Researcher: The target is an ATPase from Frankiaceae, with this sequence: MTSPDPKSRKTAILPDRGDLIAELAGRLEALDALLNRLEDAERQAADASEHLIRTRRWQEDTVRTIQEERARMRQRQHALDELADHARAAVEALAHHRSLPREVHELAVELQVLDAAGFLTRRGSRSR

The starting design is a 63-residue minibinder: QSKLSEKDEIKLINRLQNEYIEKALRILKFLVDFSEETGLSSDFPYTPEEVEEMIKYYSKYLV

Co-folded model of the target and the binder:
Amino acid sequence: MTSPDPKSRKTAILPDRGDLIAELAGRLEALDALLNRLEDAERQAADASEHLIRTRRWQEDTVRTIQEERARMRQRQHALDELADHARAAVEALAHHRSLPREVHELAVELQVLDAAGFLTRRGSRSR
Amino acid sequence: QSKLSEKDEIKLINRLQNEYIEKALRILKFLVDFSEETGLSSDFPYTPEEVEEMIKYYSKYLV
Repeated sequence: MTSPDPKSRKTAILPDRGDLIAELAGRLEALDALLNRLEDAERQAADASEHLIRTRRWQEDTVRTIQEERARMRQRQHALDELADHARAAVEALAHHRSLPREVHELAVELQVLDAAGFLTRRGSRSR
Repeated sequence: QSKLSEKDEIKLINRLQNEYIEKALRILKFLVDFSEETGLSSDFPYTPEEVEEMIKYYSKYLV
């Protein structure tokens, strides 16, 4: 005897055809539910990845634009410092001639006021 | 220190740099013309031509 009680054991383990179909249908429903959840998870990951890529590209473009503006600002400051040296040398050269007209003195004072106003850019302010 | 945005700070600095460059060039032009008019050109470090070149060169930095 292959089973201790072949009739009862086989009958108890092997449900009728309707029970087997119902069990397979239930297993297929569970697999479909898992596949649907996996497809939803894949779609959500793809959407999040695409959003992250767009955000990173936008951030990279913004940083590059600011860096370019800062580079131009530094070039202008260097040119301004060179020009300031020329203006100071010109004023100083004529300052030793005690016949300077008041107009020259007034322009030199105006230059000193603007130099003080530009002081923030030459101190290496945080916005360099 | 500053409460301005970085973009607003750059704009302010650009404006101050423009003003400084414009006034410094005006001073150079005034002084070279003065030195020529008053006979002080031998003591002045720049010729009128050099000042005109400085005006052309540094005006390129105006925003």

How does it sit on the target?

Modeller: All structures and outcomes here are computed rather than measured, with each effect drawn from a comparison of predicted interfaces. The binder lays two helices and their connecting loop against a mostly helical surface. On its first helix, Y20, I21, I27 and L31 cover hydrophobic target residues, Q17 forms hydrogen bonds, and E6 and K23 make salt bridges to target R70 and E110. The loop reaches target H86 through H97, and the second helix runs back toward target R76.

Researcher: With that as the template, what does I27L do in the first helix?

Modeller: Predicted affinity is about the same. Isoleucine touches target L107 and L111, while leucine touches V104 and L107, apparently an even trade. The template stays.

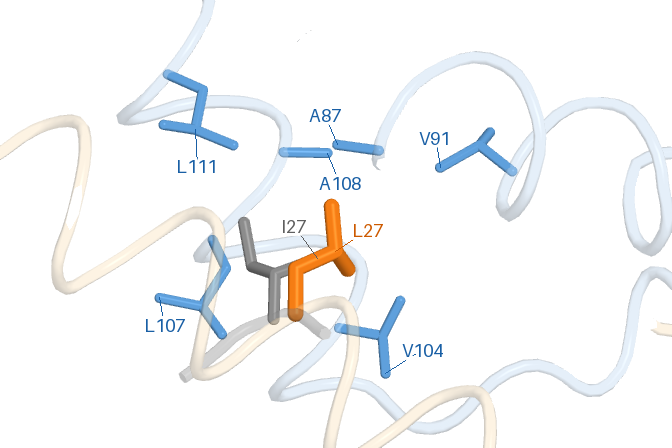
I27L near target V104, L107 and L111, with the old side chain gray, the new one orange and target residues blue. Here and below, any dashes link polar atoms that lie close in one sampled model; only those that persist from model to model count as bonds in the text.

Researcher: What about Q17T, earlier in that helix?

Modeller: It is predicted to bind more weakly. Glutamine hydrogen-bonds to target Q77 and the backbone of M73, and rests against R76 and L80. Threonine is probably too short to do likewise, though the variant cannot be placed reliably. Q17 stays.

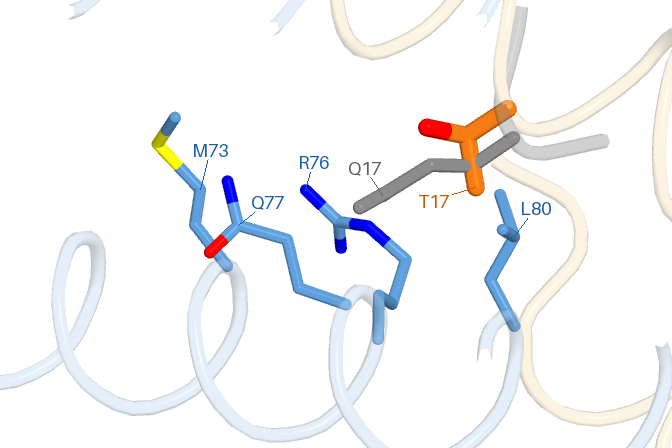
Q17T with target M73, R76, Q77 and L80.

Researcher: And F34H, toward the end of that helix?

Modeller: This substitution is predicted to boost binding and enters the template. Phenylalanine lies against target L94 and P101, whereas histidine finds no lasting partner. The binder shifts, bringing its L16, Q17 and Y20 against target F119 while giving up some packing elsewhere. The benefit may come from that repositioning.

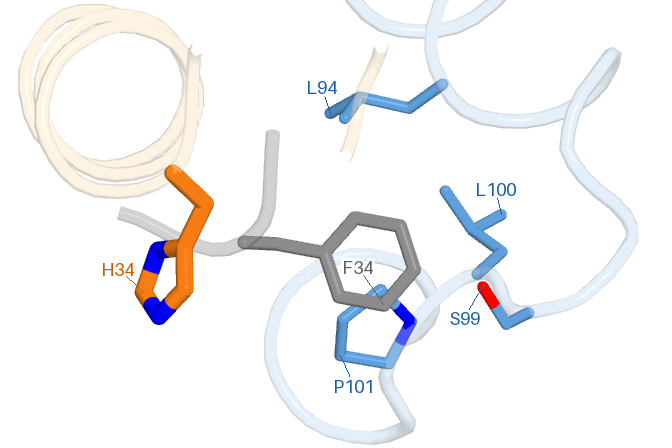
F34H beside target L94, S99, L100 and P101.

Researcher: How does R26K, in the first helix, compare with this new template?

Modeller: The calculation finds little difference, so R26 remains. Both side chains are long and positively charged, and both lean on target L107.

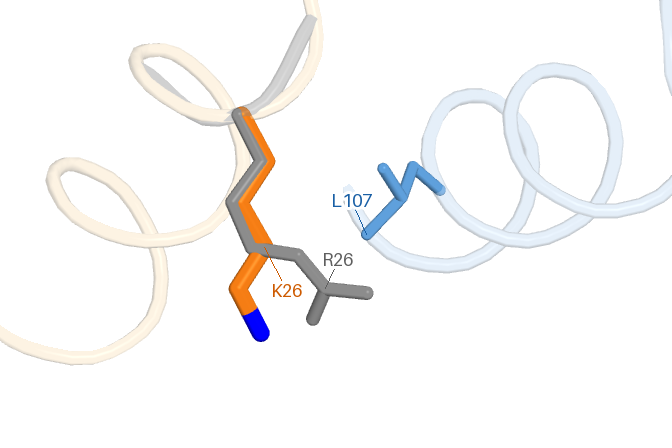
R26K next to target L107.

Researcher: What if L16G removes a side chain from that helix?

Modeller: Binding is expected to stay about level. Leucine meets target F119, which glycine only grazes. Binder Q17 and Y20 also lose F119, but binder L12 picks it up, perhaps compensating. The template keeps leucine.

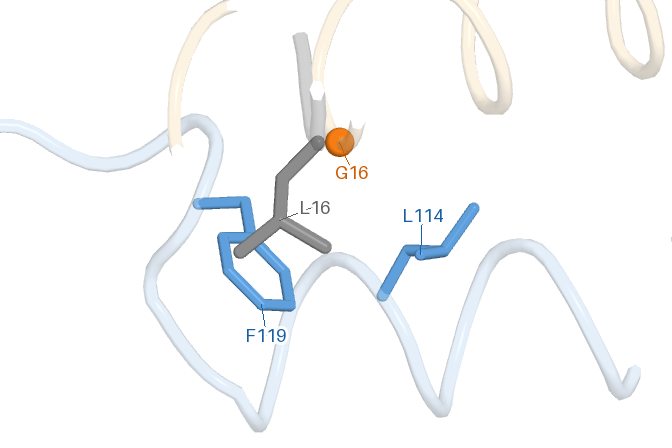
L16G with target L114 and F119.

Researcher: And N14K, nearby?

Modeller: Predicted affinity hardly moves, and N14 is retained. Asparagine's hydrogen bond to target R76 gives way to lysine packing against the same residue, suggesting that this particular bond is dispensable.

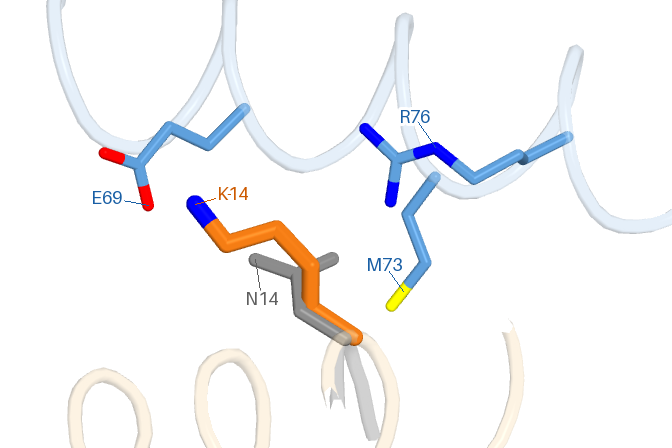
N14K near target E69, M73 and R76.

Researcher: What happens with an aromatic ring at binder position 27, I27Y?

Modeller: Predicted affinity falls, so the template stands. Isoleucine now contacts target V91 and L107, and tyrosine adds A87, V104, A108 and L111. However, binder K23, R26 and F30 each lose some packing. A bulky ring with a polar tip may suit this hydrophobic patch poorly despite touching more of it.

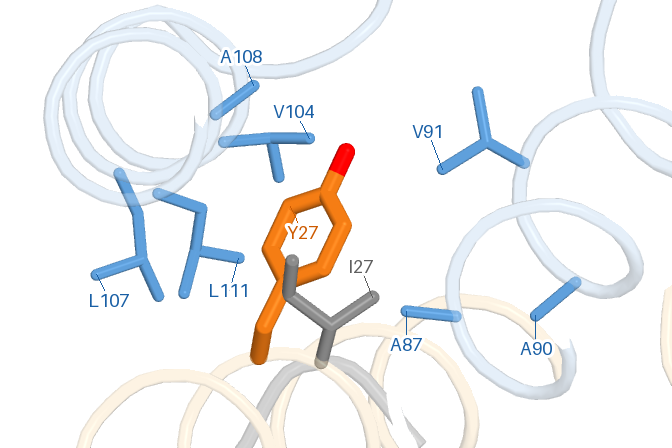
I27Y among target A87, V91, V104, L107, A108 and L111.

Researcher: How does Y61T fare in the second helix?

Modeller: It is expected to be a far weaker binder and is set aside. Tyrosine lies against target R76 and A79, and its backbone hydrogen-bonds to R76. The variant has no dependable placement. Since threonine has the same backbone groups, the missing ring is the likelier cause.

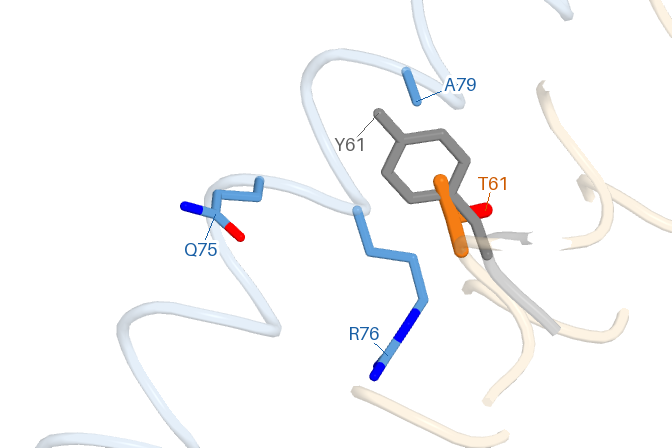
Y61T, laid onto the earlier design's pose, with target Q75, R76 and A79.

Researcher: Back in the first helix, what does L16M do?

Modeller: Modelled binding is essentially unchanged. Methionine, also hydrophobic, takes over leucine's contact with target F119. It is not carried forward.

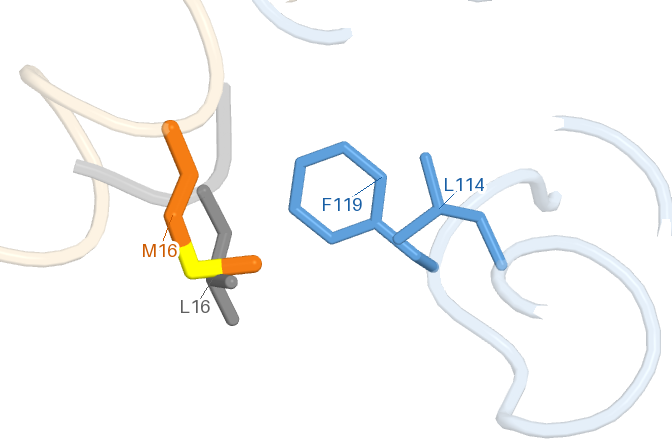
L16M beside target L114 and F119.

Researcher: And F30H, further along?

Modeller: The calculation is indifferent to it, so F30 stays. Phenylalanine covers target L94, P101 and V104, while histidine merely brushes E103 and V104. That packing seems to contribute little in this template.

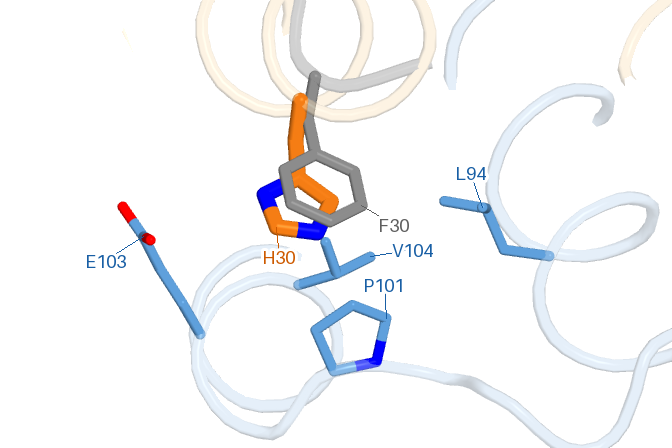
F30H with target L94, P101, E103 and V104.

Researcher: What comes of the Y58L trial, in the second helix?

Modeller: It is predicted to diminish binding greatly. Tyrosine spans target A79, E82, L83 and H86 and hydrogen-bonds to E82. Leucine lacks both the flat ring and the hydroxyl, which may explain why no trustworthy bound arrangement emerges. Y58 is kept.

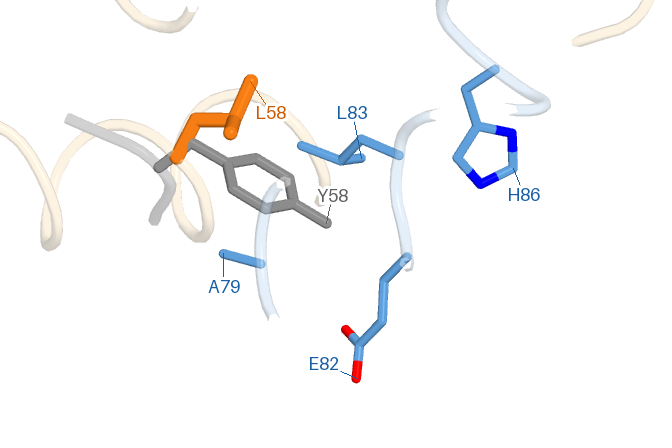
Y58L near target A79, E82, L83 and H86.

Researcher: What about N14L/Q17S together in the first helix?

Modeller: The pair is disfavored by the calculation and left out. Leucine touches target R76 without asparagine's hydrogen bond. Serine still bonds to R76 and touches L80, but lacks glutamine's bonds to target M73 and Q77. The binder shifts, and its E6 loses the salt bridge to target R70. This fits a need for reach at position 17, although the trial cannot separate the substitutions.

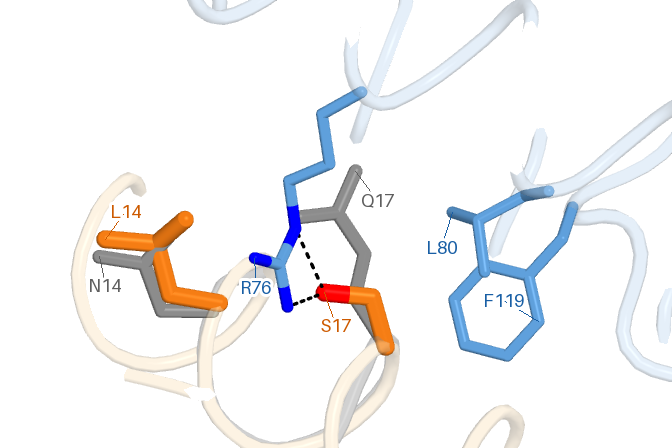
N14L/Q17S, with the old binder laid onto the new pose, near target R76, L80 and F119.

Researcher: And L28Y/Y61S, one in each helix?

Modeller: Predicted affinity falls sharply, and neither is kept. Binder L28 only skims target L83, H86 and A90, while binder Y61 engages R76 and A79. The variant's placement is too uncertain to describe. Losing the ring at 61 could suffice, as Y61T suggests, but L28Y may contribute.

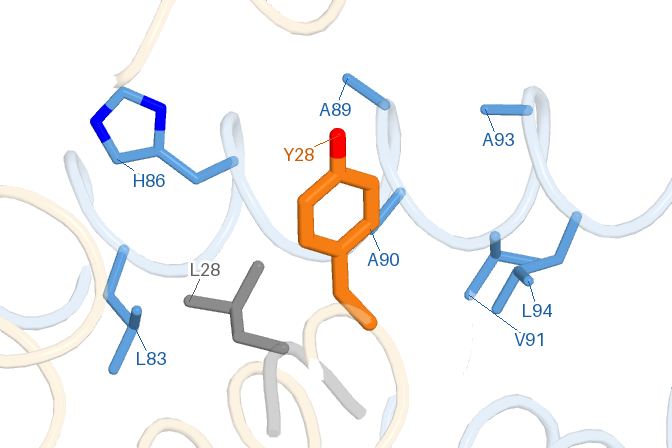
L28Y, with the variant laid onto the earlier design's pose, near target L83, H86 and A90.

Researcher: What does F44G do in the loop?

Modeller: This variant is predicted to bind more tightly and becomes the template, with F34H retained. Phenylalanine sits on target A89, A90 and A93, whereas glycine scarcely reaches L94. Elsewhere, binder I27 gains target A87 and A108 and binder L28 gains A87, although binder Y20 loses some packing. A smaller, more flexible loop residue may let the neighboring helix settle better.

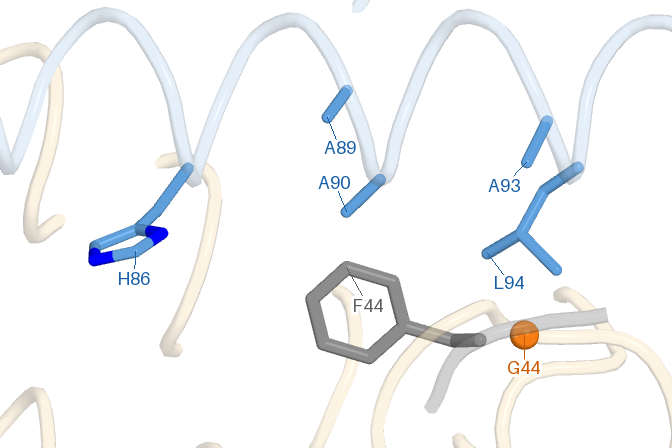
F44G with target A89, A90, A93 and L94.

Researcher: How does A24F/I27H, in the first helix, compare with that?

Modeller: It is expected to be a weaker binder, so the template holds. Alanine touches target L83 and L111, and phenylalanine adds L80, A84, L107 and L114. Histidine keeps target L107 and hydrogen-bonds to E103, but drops isoleucine's contacts with A87 and A108. Crowding at 24, polarity at 27 or both could be responsible.

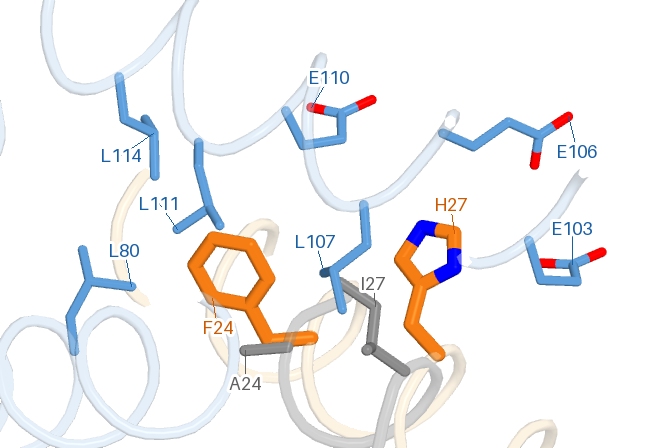
A24F/I27H among target L80, E103, L107, L111 and L114.

Researcher: And D43K/Y46L in the loop?

Modeller: The calculation strongly disfavors it, and it is not adopted. Aspartate touches target H97 and forms a salt bridge with R98, while tyrosine hydrogen-bonds to target H86 and rests on H86 and A90. Neither replacement holds a stable contact. Lysine may be repelled by R98, and leucine's side chain cannot hydrogen-bond, but their shares of the loss are unknown.

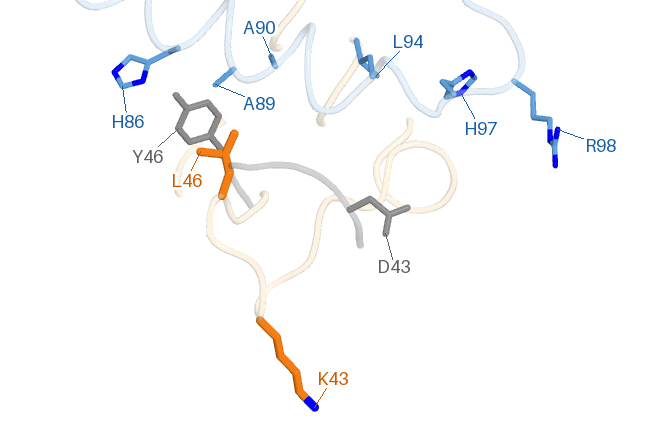
D43K/Y46L near target H86, A90, H97 and R98.

Researcher: What about I27L/F30I in the first helix?

Modeller: Predicted affinity rises, and both join the template. Leucine keeps target L107 and A108 and exchanges A87 for V91 and V104. Isoleucine at 30 keeps target V104 and exchanges P101 for E103, and binder L31 also gains V104. The fit around that valine may improve. I27L alone is neutral on the starting template and F30I has no separate trial, so neither can take sole credit.

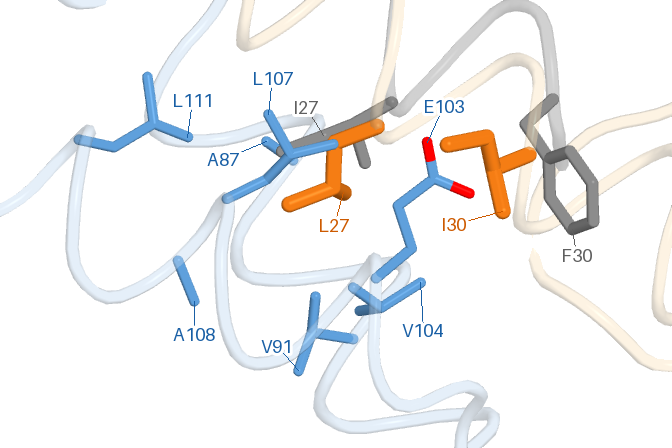
I27L/F30I with target V91, E103, V104, L107 and A108.

Researcher: Which design comes out best overall?

Modeller: The one carrying I27L/F30I/F34H/F44G, which is predicted to bind far more tightly than the start, with a confidently modelled interface. Its sequence is: QSKLSEKDEIKLINRLQNEYIEKALRLLKILVDHSEETGLSSDGPYTPEEVEEMIKYYSKYLV

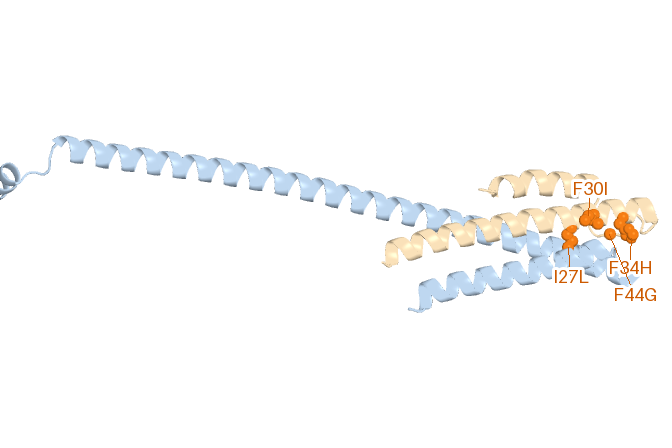
The whole final complex, with the target pale blue, the binder pale orange and side chains that differ from the start as orange spheres.

Researcher: So what does this target want from a binder?

Modeller: The predictions favor a long polar side chain at binder position 17, where glutamine reaches target M73 and Q77, and tyrosines at 58 and 61 along the target helix from R76 to H86. They also favor keeping binder D43 and Y46, though those are assessed only together. The hydrophobic patch around target V91, V104 and L107 is best served by medium-sized aliphatic residues, with binder L27 and I30 the preferred pairing.

At binder positions 34 and 44, histidine and glycine are favored over phenylalanine despite touching the target less, while 14, 16 and 26 tolerate the single substitutions tried. The calculations argue against shortening Q17, removing those tyrosine rings, or putting a large polar ring at 27. Across these trials, the seating of the whole binder appears to matter more than how much any one side chain touches.